The surface this binder covers on Aspergillus translationally-controlled tumor protein homolog is made largely of loops, with adjoining stretches of helix, and it mixes nonpolar side chains with charged ones. The binder is a helical miniprotein of 71 residues. All structures and binding effects described here are computed, not measured.

Target sequence: MIIYKDIISGDEVLSDTYNIKTVDGVLYECDCRKYLKKTNEDFELEGANPSAEGGDDEGGAEGGEVMVHDIEDQFRLVWLKAEDGAKPPKDAFKGHLKTYMKKVLKALQDKGAPDETINEFKKGAPAAVNKILKNYDNYDVLMGESMDGDAMHILIDFREDGVTPYATLWKHGLEEMKV

Starting binder: SNMSKEEKEEFFEKQAEKLRELVEEGKAKGFSEEEIINALRSMPWPNPDWDMNQIIAFLMAKMEIIRELRQ

Structure prediction before any mutation:
């Protein structure tokens, strides 16, 4: 089993249990599944329903469940949005992405990555950045468990069928860990 | 974002301090801890011009203050 770790934060964010496609040489895409879960939402729902004992968790099964993405749940990913659904402004995301590209390149160089790997990233990244920015309105944005502001933002969108969610990650921002 | 580690920590602590002040105001007004937690969760980014590191630091500060309230 291979775990993929963010090269900046060390967070685990992906595994080879997903069907990973390489896109444009610099991105990983994988289809996700959504399912109902009783998790932190059970505790958060209790807090959201402050001490309303008539809402004891025994009778709140519908209120005690949330739809989660499998990758989100497995790796304890954190949503970058306020509870009202607002996500970071595009300019904030763009600023992060420009800095992130520089940090990934530096990390590859510092670890002595092969020239071919570095050139692959440098060649493909500009077009991928432009595509992501053009489509920013379509994405939900997640980050790793540590909430490291310099690390990868993981993007969630839907396939053309409108029902299959998929995650996008930066190939060169990941390091394999064999377990 | 180009914030140094020290700048991120300073911004986080500044946001946490402001949030603790709001929590104390809520307690003084008679709000329950659950009511205060719900208000914190609903709170949007207070400054639309923040960069991503400032946004993340604020989110981290919210989570920290909620954790403190629940202990």

Each candidate carries edits to the parent, the best binder so far, and is compared with it.

Consider R70Y. Does it raise, lower, or preserve predicted binding? It roughly preserves it, and the parent stays. Position 70 lies at the end of the binder's third helix, where neither arginine nor tyrosine makes lasting contact with the target in this comparison.

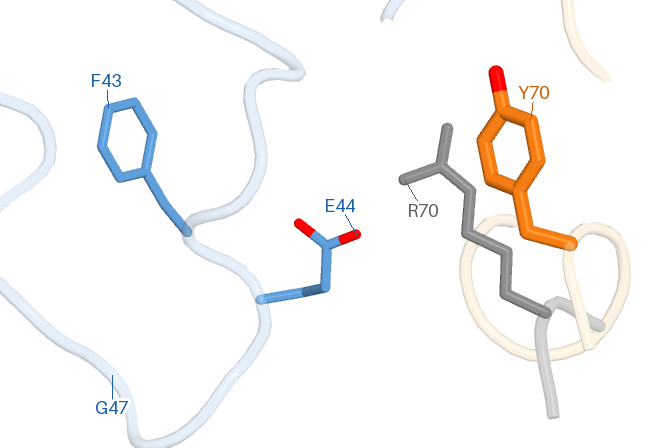
R70Y, with the old side chain in gray, the new one in orange, and target Phe43, Glu44 and Gly47 in blue. The close-ups each come from a single predicted structure, whose polar contacts are dashed; a bond that most other predictions lack is treated as absent in the text.

Suppose N38R+M60K were present. Would this be a poorer binder? No, it is predicted to be a better one, and it becomes the parent. Position 38, in the second helix, has no stable target contact before or after. In the third helix, Lys60 rests against target Met147 as methionine did, plausibly through its hydrocarbon stem. These contacts do not explain the gain, and neither edit can be credited alone.

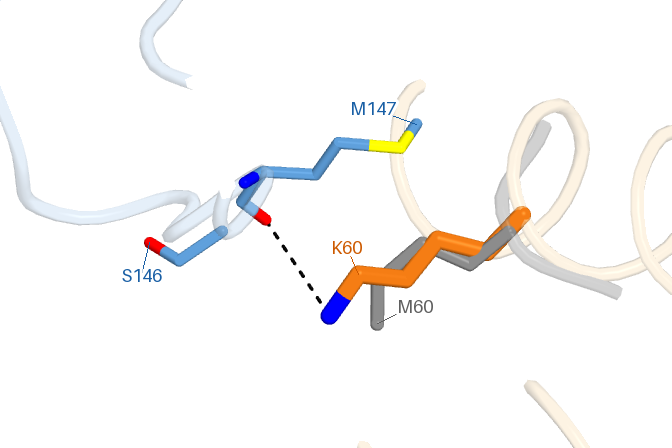
M60K beside target Ser146 and Met147.

Is the N53H+I56V candidate predicted to strengthen or weaken binding? To weaken it, so both third-helix edits are dropped. Binder Asn53 only grazes target Gly149 and Asp150, whereas histidine presses on the glycine and hydrogen-bonds to the aspartate. The shorter Val56 keeps target Met143 and Met147 but exchanges Leu80 for Gly149. Lost nonpolar contact may outweigh the new hydrogen bond, though either edit could be responsible.

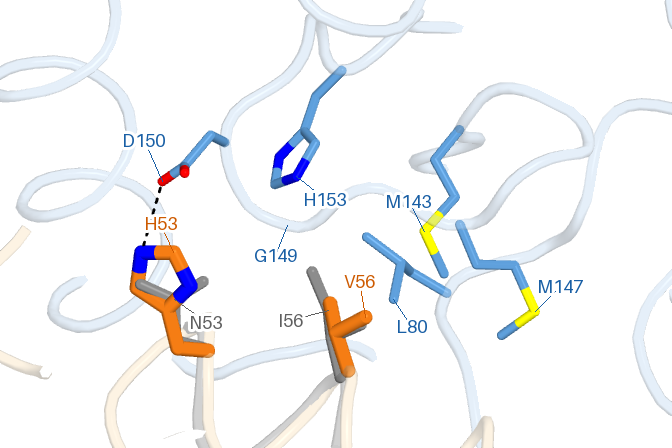
N53H+I56V with target Leu80, Met143, Met147, Gly149 and Asp150.

Consider K8V+K60Y. What happens to predicted binding? It falls sharply, and the parent stays. The parent's Lys8, in the first helix, forms a salt bridge with target Asp150, while its Lys60 meets target Met147. The candidate cannot be placed reliably on the target. Valine gives up the charge pairing and tyrosine adds a rigid ring, and either might do the damage.

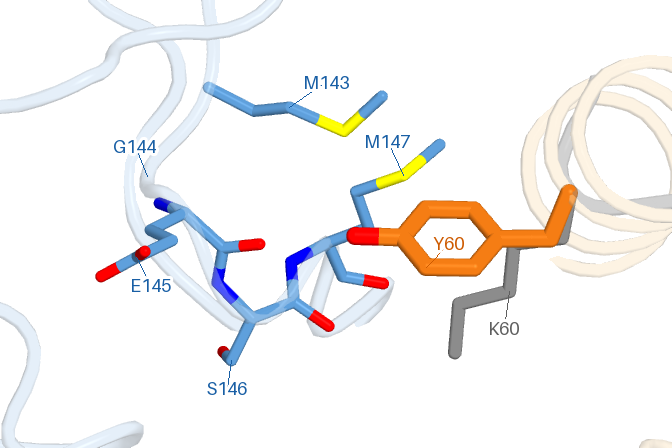
K60Y, overlaid on the parent's pose, with the target loop from Met143 to Met147.

Suppose M63F were present. Would binding suffer? No, it is predicted to be about as good as before, and the edit is not kept. This third-helix phenylalanine retains methionine's contact with target Met147 and also reaches target Glu46 and Gly47, while binder Ile66 picks up that same glutamate. A wider footprint here brings no clear benefit.

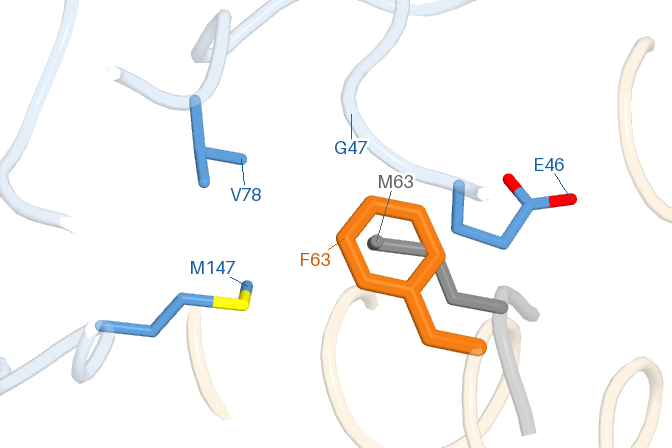
M63F with target Glu46, Gly47 and Met147.

Is I56V+L59F predicted to strengthen or weaken binding? Neither; it stays about the same, so the parent remains. Binder Val56 keeps target Leu80, Met143 and Met147 and adds Gly149. A helical turn away, Phe59 keeps target Leu80 and Met147 and adds Val78 and Met143. Binder Asn53 also gains a hydrogen bond to target Asp150. The larger ring may compensate for the smaller valine on their shared nonpolar patch.

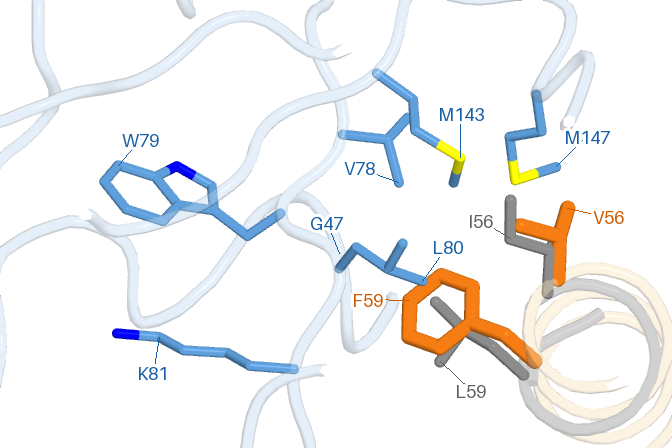
I56V+L59F with target Val78, Leu80, Met143 and Met147.

Consider M52Y+L59V. Does it raise, lower, or preserve modelled binding? It lowers it greatly, and the candidate is discarded. The parent's Met52, early in the third helix, nestles among target Pro88, Ala92, Phe93, His96 and His153, and its Leu59 covers target Leu80 and Met147. No dependable bound arrangement emerges after the edits. A stiff, polar-tipped tyrosine may fit poorly where methionine can bend, or valine may be too short.

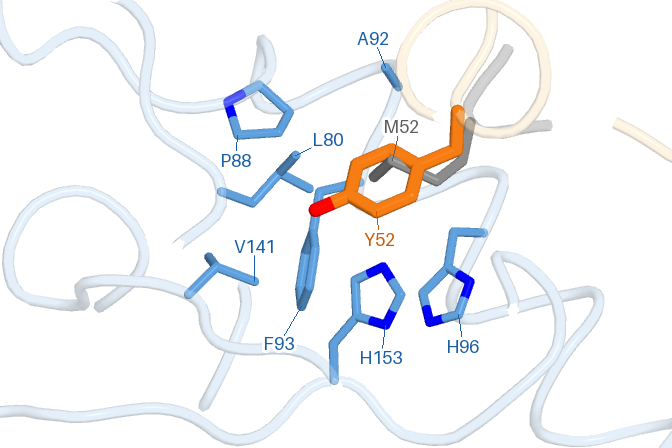
M52Y among target Pro88, Ala92, Phe93, His96 and His153.

Suppose D51M+I56W were present. Would this be a poorer binder? Yes, a far poorer one by prediction, so neither edit is kept. In the parent, loop residue Asp51 only brushes target Ala92, while Ile56 sits against target Leu80, Met143 and Met147. The candidate's placement is too uncertain to assign contacts. Crowding by tryptophan is a reasonable guess, but losing the aspartate could matter too.

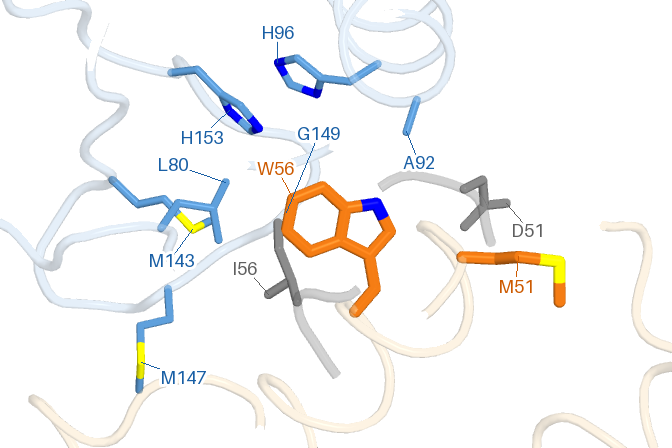
D51M+I56W with target Leu80, Ala92, Met143 and Met147.

Is L59F+M63W expected to strengthen or weaken binding? To weaken it severely, leaving the parent in place. Binder Leu59 and Met63 both lean on target Met147, and with both enlarged there is no trustworthy model of the complex. Phe59 was tolerated alongside Val56, which suggests trouble from the tryptophan or from the combined bulk along this helix face.

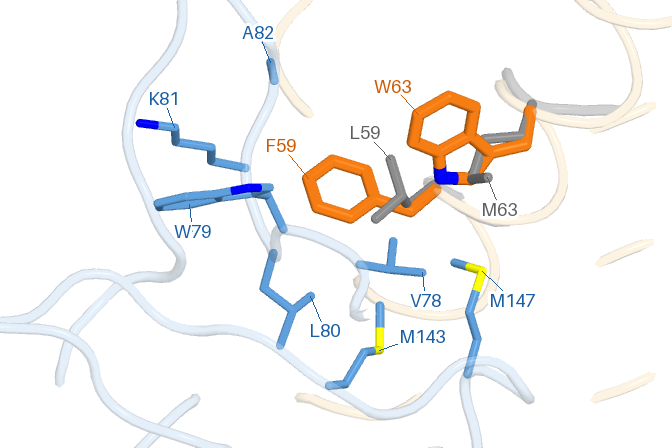
L59F+M63W, overlaid on the parent's pose, with target Val78, Leu80, Met143 and Met147.

Consider I56L+L59W. Where does predicted binding go? Far down, and the parent stays. Binder Ile56 and Leu59 share target Leu80 and Met147, but their replacements leave the binding position unresolved. Both new residues are hydrophobic, so shape is the likelier problem, whether leucine's different branching or tryptophan's size.

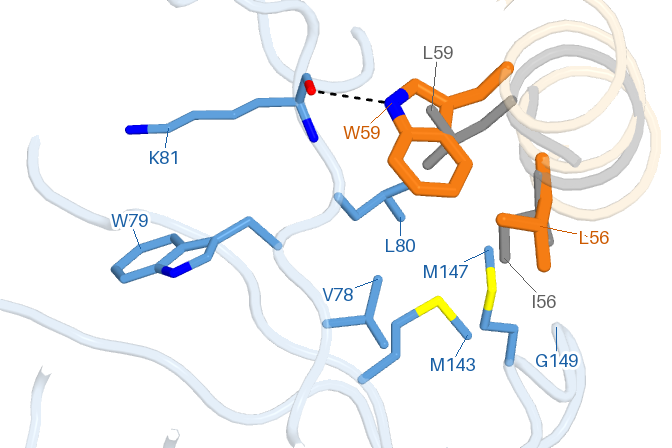
I56L+L59W with target Val78, Leu80, Met143 and Met147.

Suppose M52W were present. Would binding be poorer? Yes, it is predicted to be, and the edit is dropped. Tryptophan keeps all of methionine's partners, adds target Leu80 and Gly149, and hydrogen-bonds to target His153. Binder Asn53 gains a hydrogen bond to target Asp150 as well. The added contacts do not explain the decline, though the rigid ring may fit with some strain.

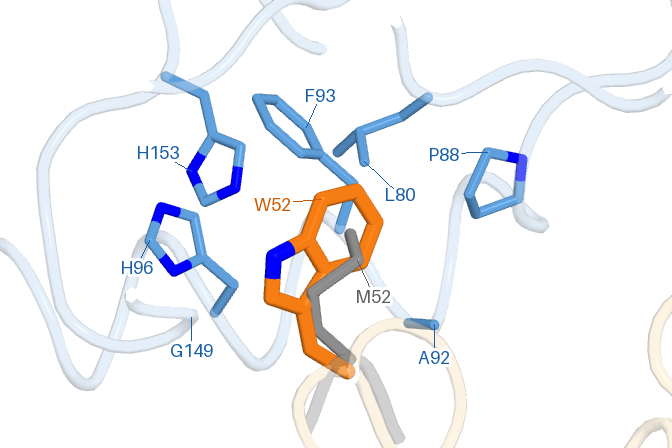
M52W among target Leu80, Pro88, Phe93, His96, Gly149 and His153.

Is the I55Y candidate predicted to strengthen or weaken binding? To strengthen it, and it becomes the parent. On the binder's third helix, Ile55 meets only target Pro88, whereas tyrosine extends across Pro88, Pro89 and Ala92. Aromatic rings stack well against proline, which may account for the gain. Elsewhere, binder Arg41 gains a salt bridge with target Glu46 and binder Met52 reaches target Leu80, and these may contribute.

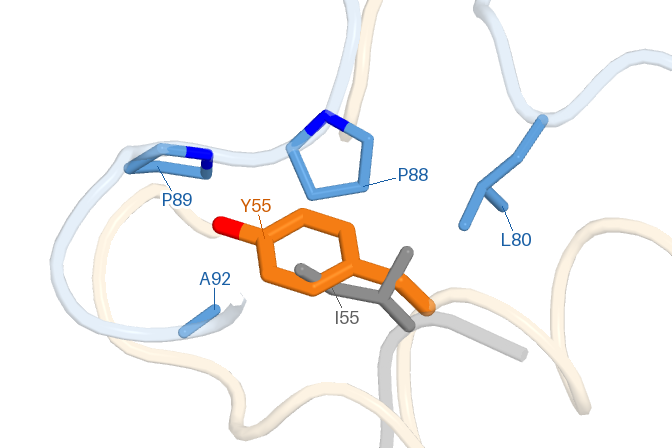
I55Y with target Pro88, Pro89 and Ala92.

Consider P44K+Y55W. Does it raise, lower, or preserve computed binding? It lowers it steeply, so the parent stands. The binder's loop residue Pro44 skims target Ala82 and Asp84, while lysine finds no regular partner. Trp55 keeps target Pro88 but leaves Pro89 and Ala92 for Leu80, Lys81 and Lys87. Binder Trp45 loses target Lys81 and its hydrogen bond to the Ala86 backbone, and binder Arg41 no longer lies against target Glu46. The redirected ring, or a loop loosened without proline, may unsettle these neighbors.

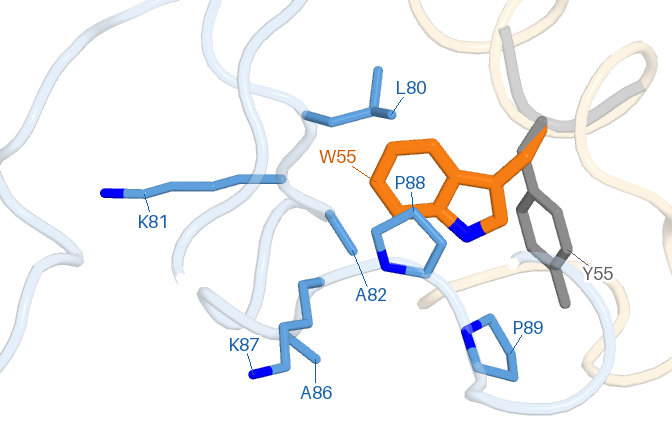
Y55W with target Leu80, Lys81, Lys87, Pro88 and Pro89.

Suppose W45F were present. Would this be a poorer binder? No, it is predicted to be about as good, and the parent is retained. In the binder's loop, phenylalanine still meets target Lys81, Ala82 and Pro88 and adds Lys87, but cannot donate tryptophan's hydrogen bond to Ala86. Binder Arg41 also loses target Glu46, and binder Leu59 loses target Met147. An aromatic ring appears sufficient here, even without the hydrogen bond or that salt bridge.

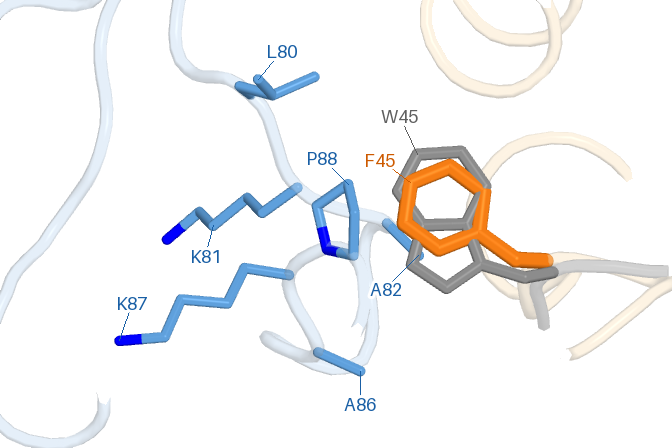
W45F with target Lys81, Ala82, Ala86, Lys87 and Pro88.

Is W45Q+M63L predicted to strengthen or weaken binding? To weaken it greatly, and it is set aside. Binder Gln45 gives up tryptophan's contacts and only grazes target Pro89, while Leu63 keeps methionine's partners, target Leu45 and Met147. The binder shifts: its Tyr55 leaves target Ala92 and hydrogen-bonds to the Gly85 and Ala86 backbone, its Met52 trades target Leu80 for Gly149, and its Arg41 loses the salt bridge. The missing ring is the likelier cause, although the edits are not separated.

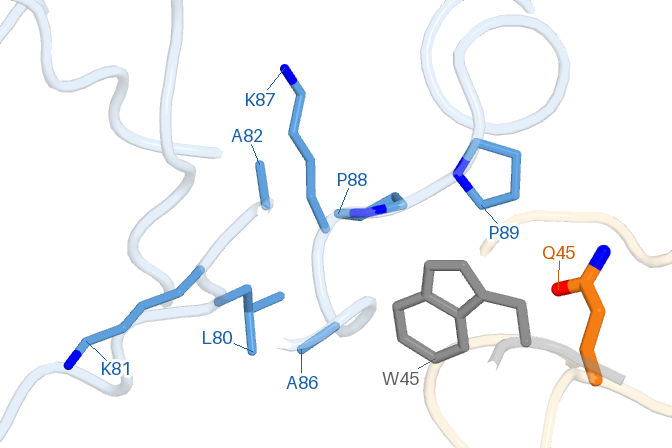
W45Q with target Lys81, Ala82, Ala86, Pro88 and Pro89.

Which design is best overall? The one carrying N38R+M60K+I55Y, which is predicted to bind far better than the start and has a confidently modelled interface.

Final binder: SNMSKEEKEEFFEKQAEKLRELVEEGKAKGFSEEEIIRALRSMPWPNPDWDMNQYIAFLKAKMEIIRELRQ

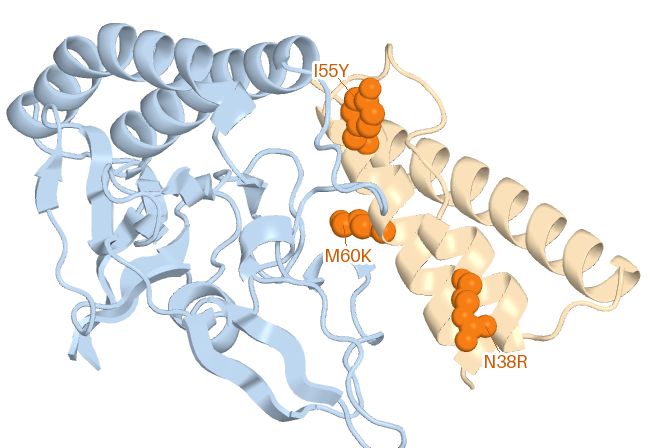
The whole final complex, with the target in pale blue, the binder in pale orange and the N38R+M60K+I55Y side chains as orange spheres.

What does this target want from a binder? The predictions favor a helix face of medium-sized nonpolar residues: flexible Met52 beside target Phe93, His96 and His153, with Ile56, Leu59 and Met63 along the target's Leu80 and Met147 patch. They favor tyrosine at binder position 55 against target Pro88 and Pro89, and an aromatic ring at 45 beside target Lys81 and Ala82. Around this core, binder Lys8 and Arg41 pair with target Asp150 and Glu46, though the latter pairing seems dispensable, and binder Arg38 and Lys60 are supported only as a pair.

Phenylalanine is tolerated at binder position 63, or at 59 together with Val56. The predictions disfavor tryptophan at 52 and, with the caution that these come from paired edits, tyrosine at 52, tryptophan at 55, 56, 59 or 63, and loss of the ring at 45. Added bulk and extra contacts alone do not reliably improve predicted binding.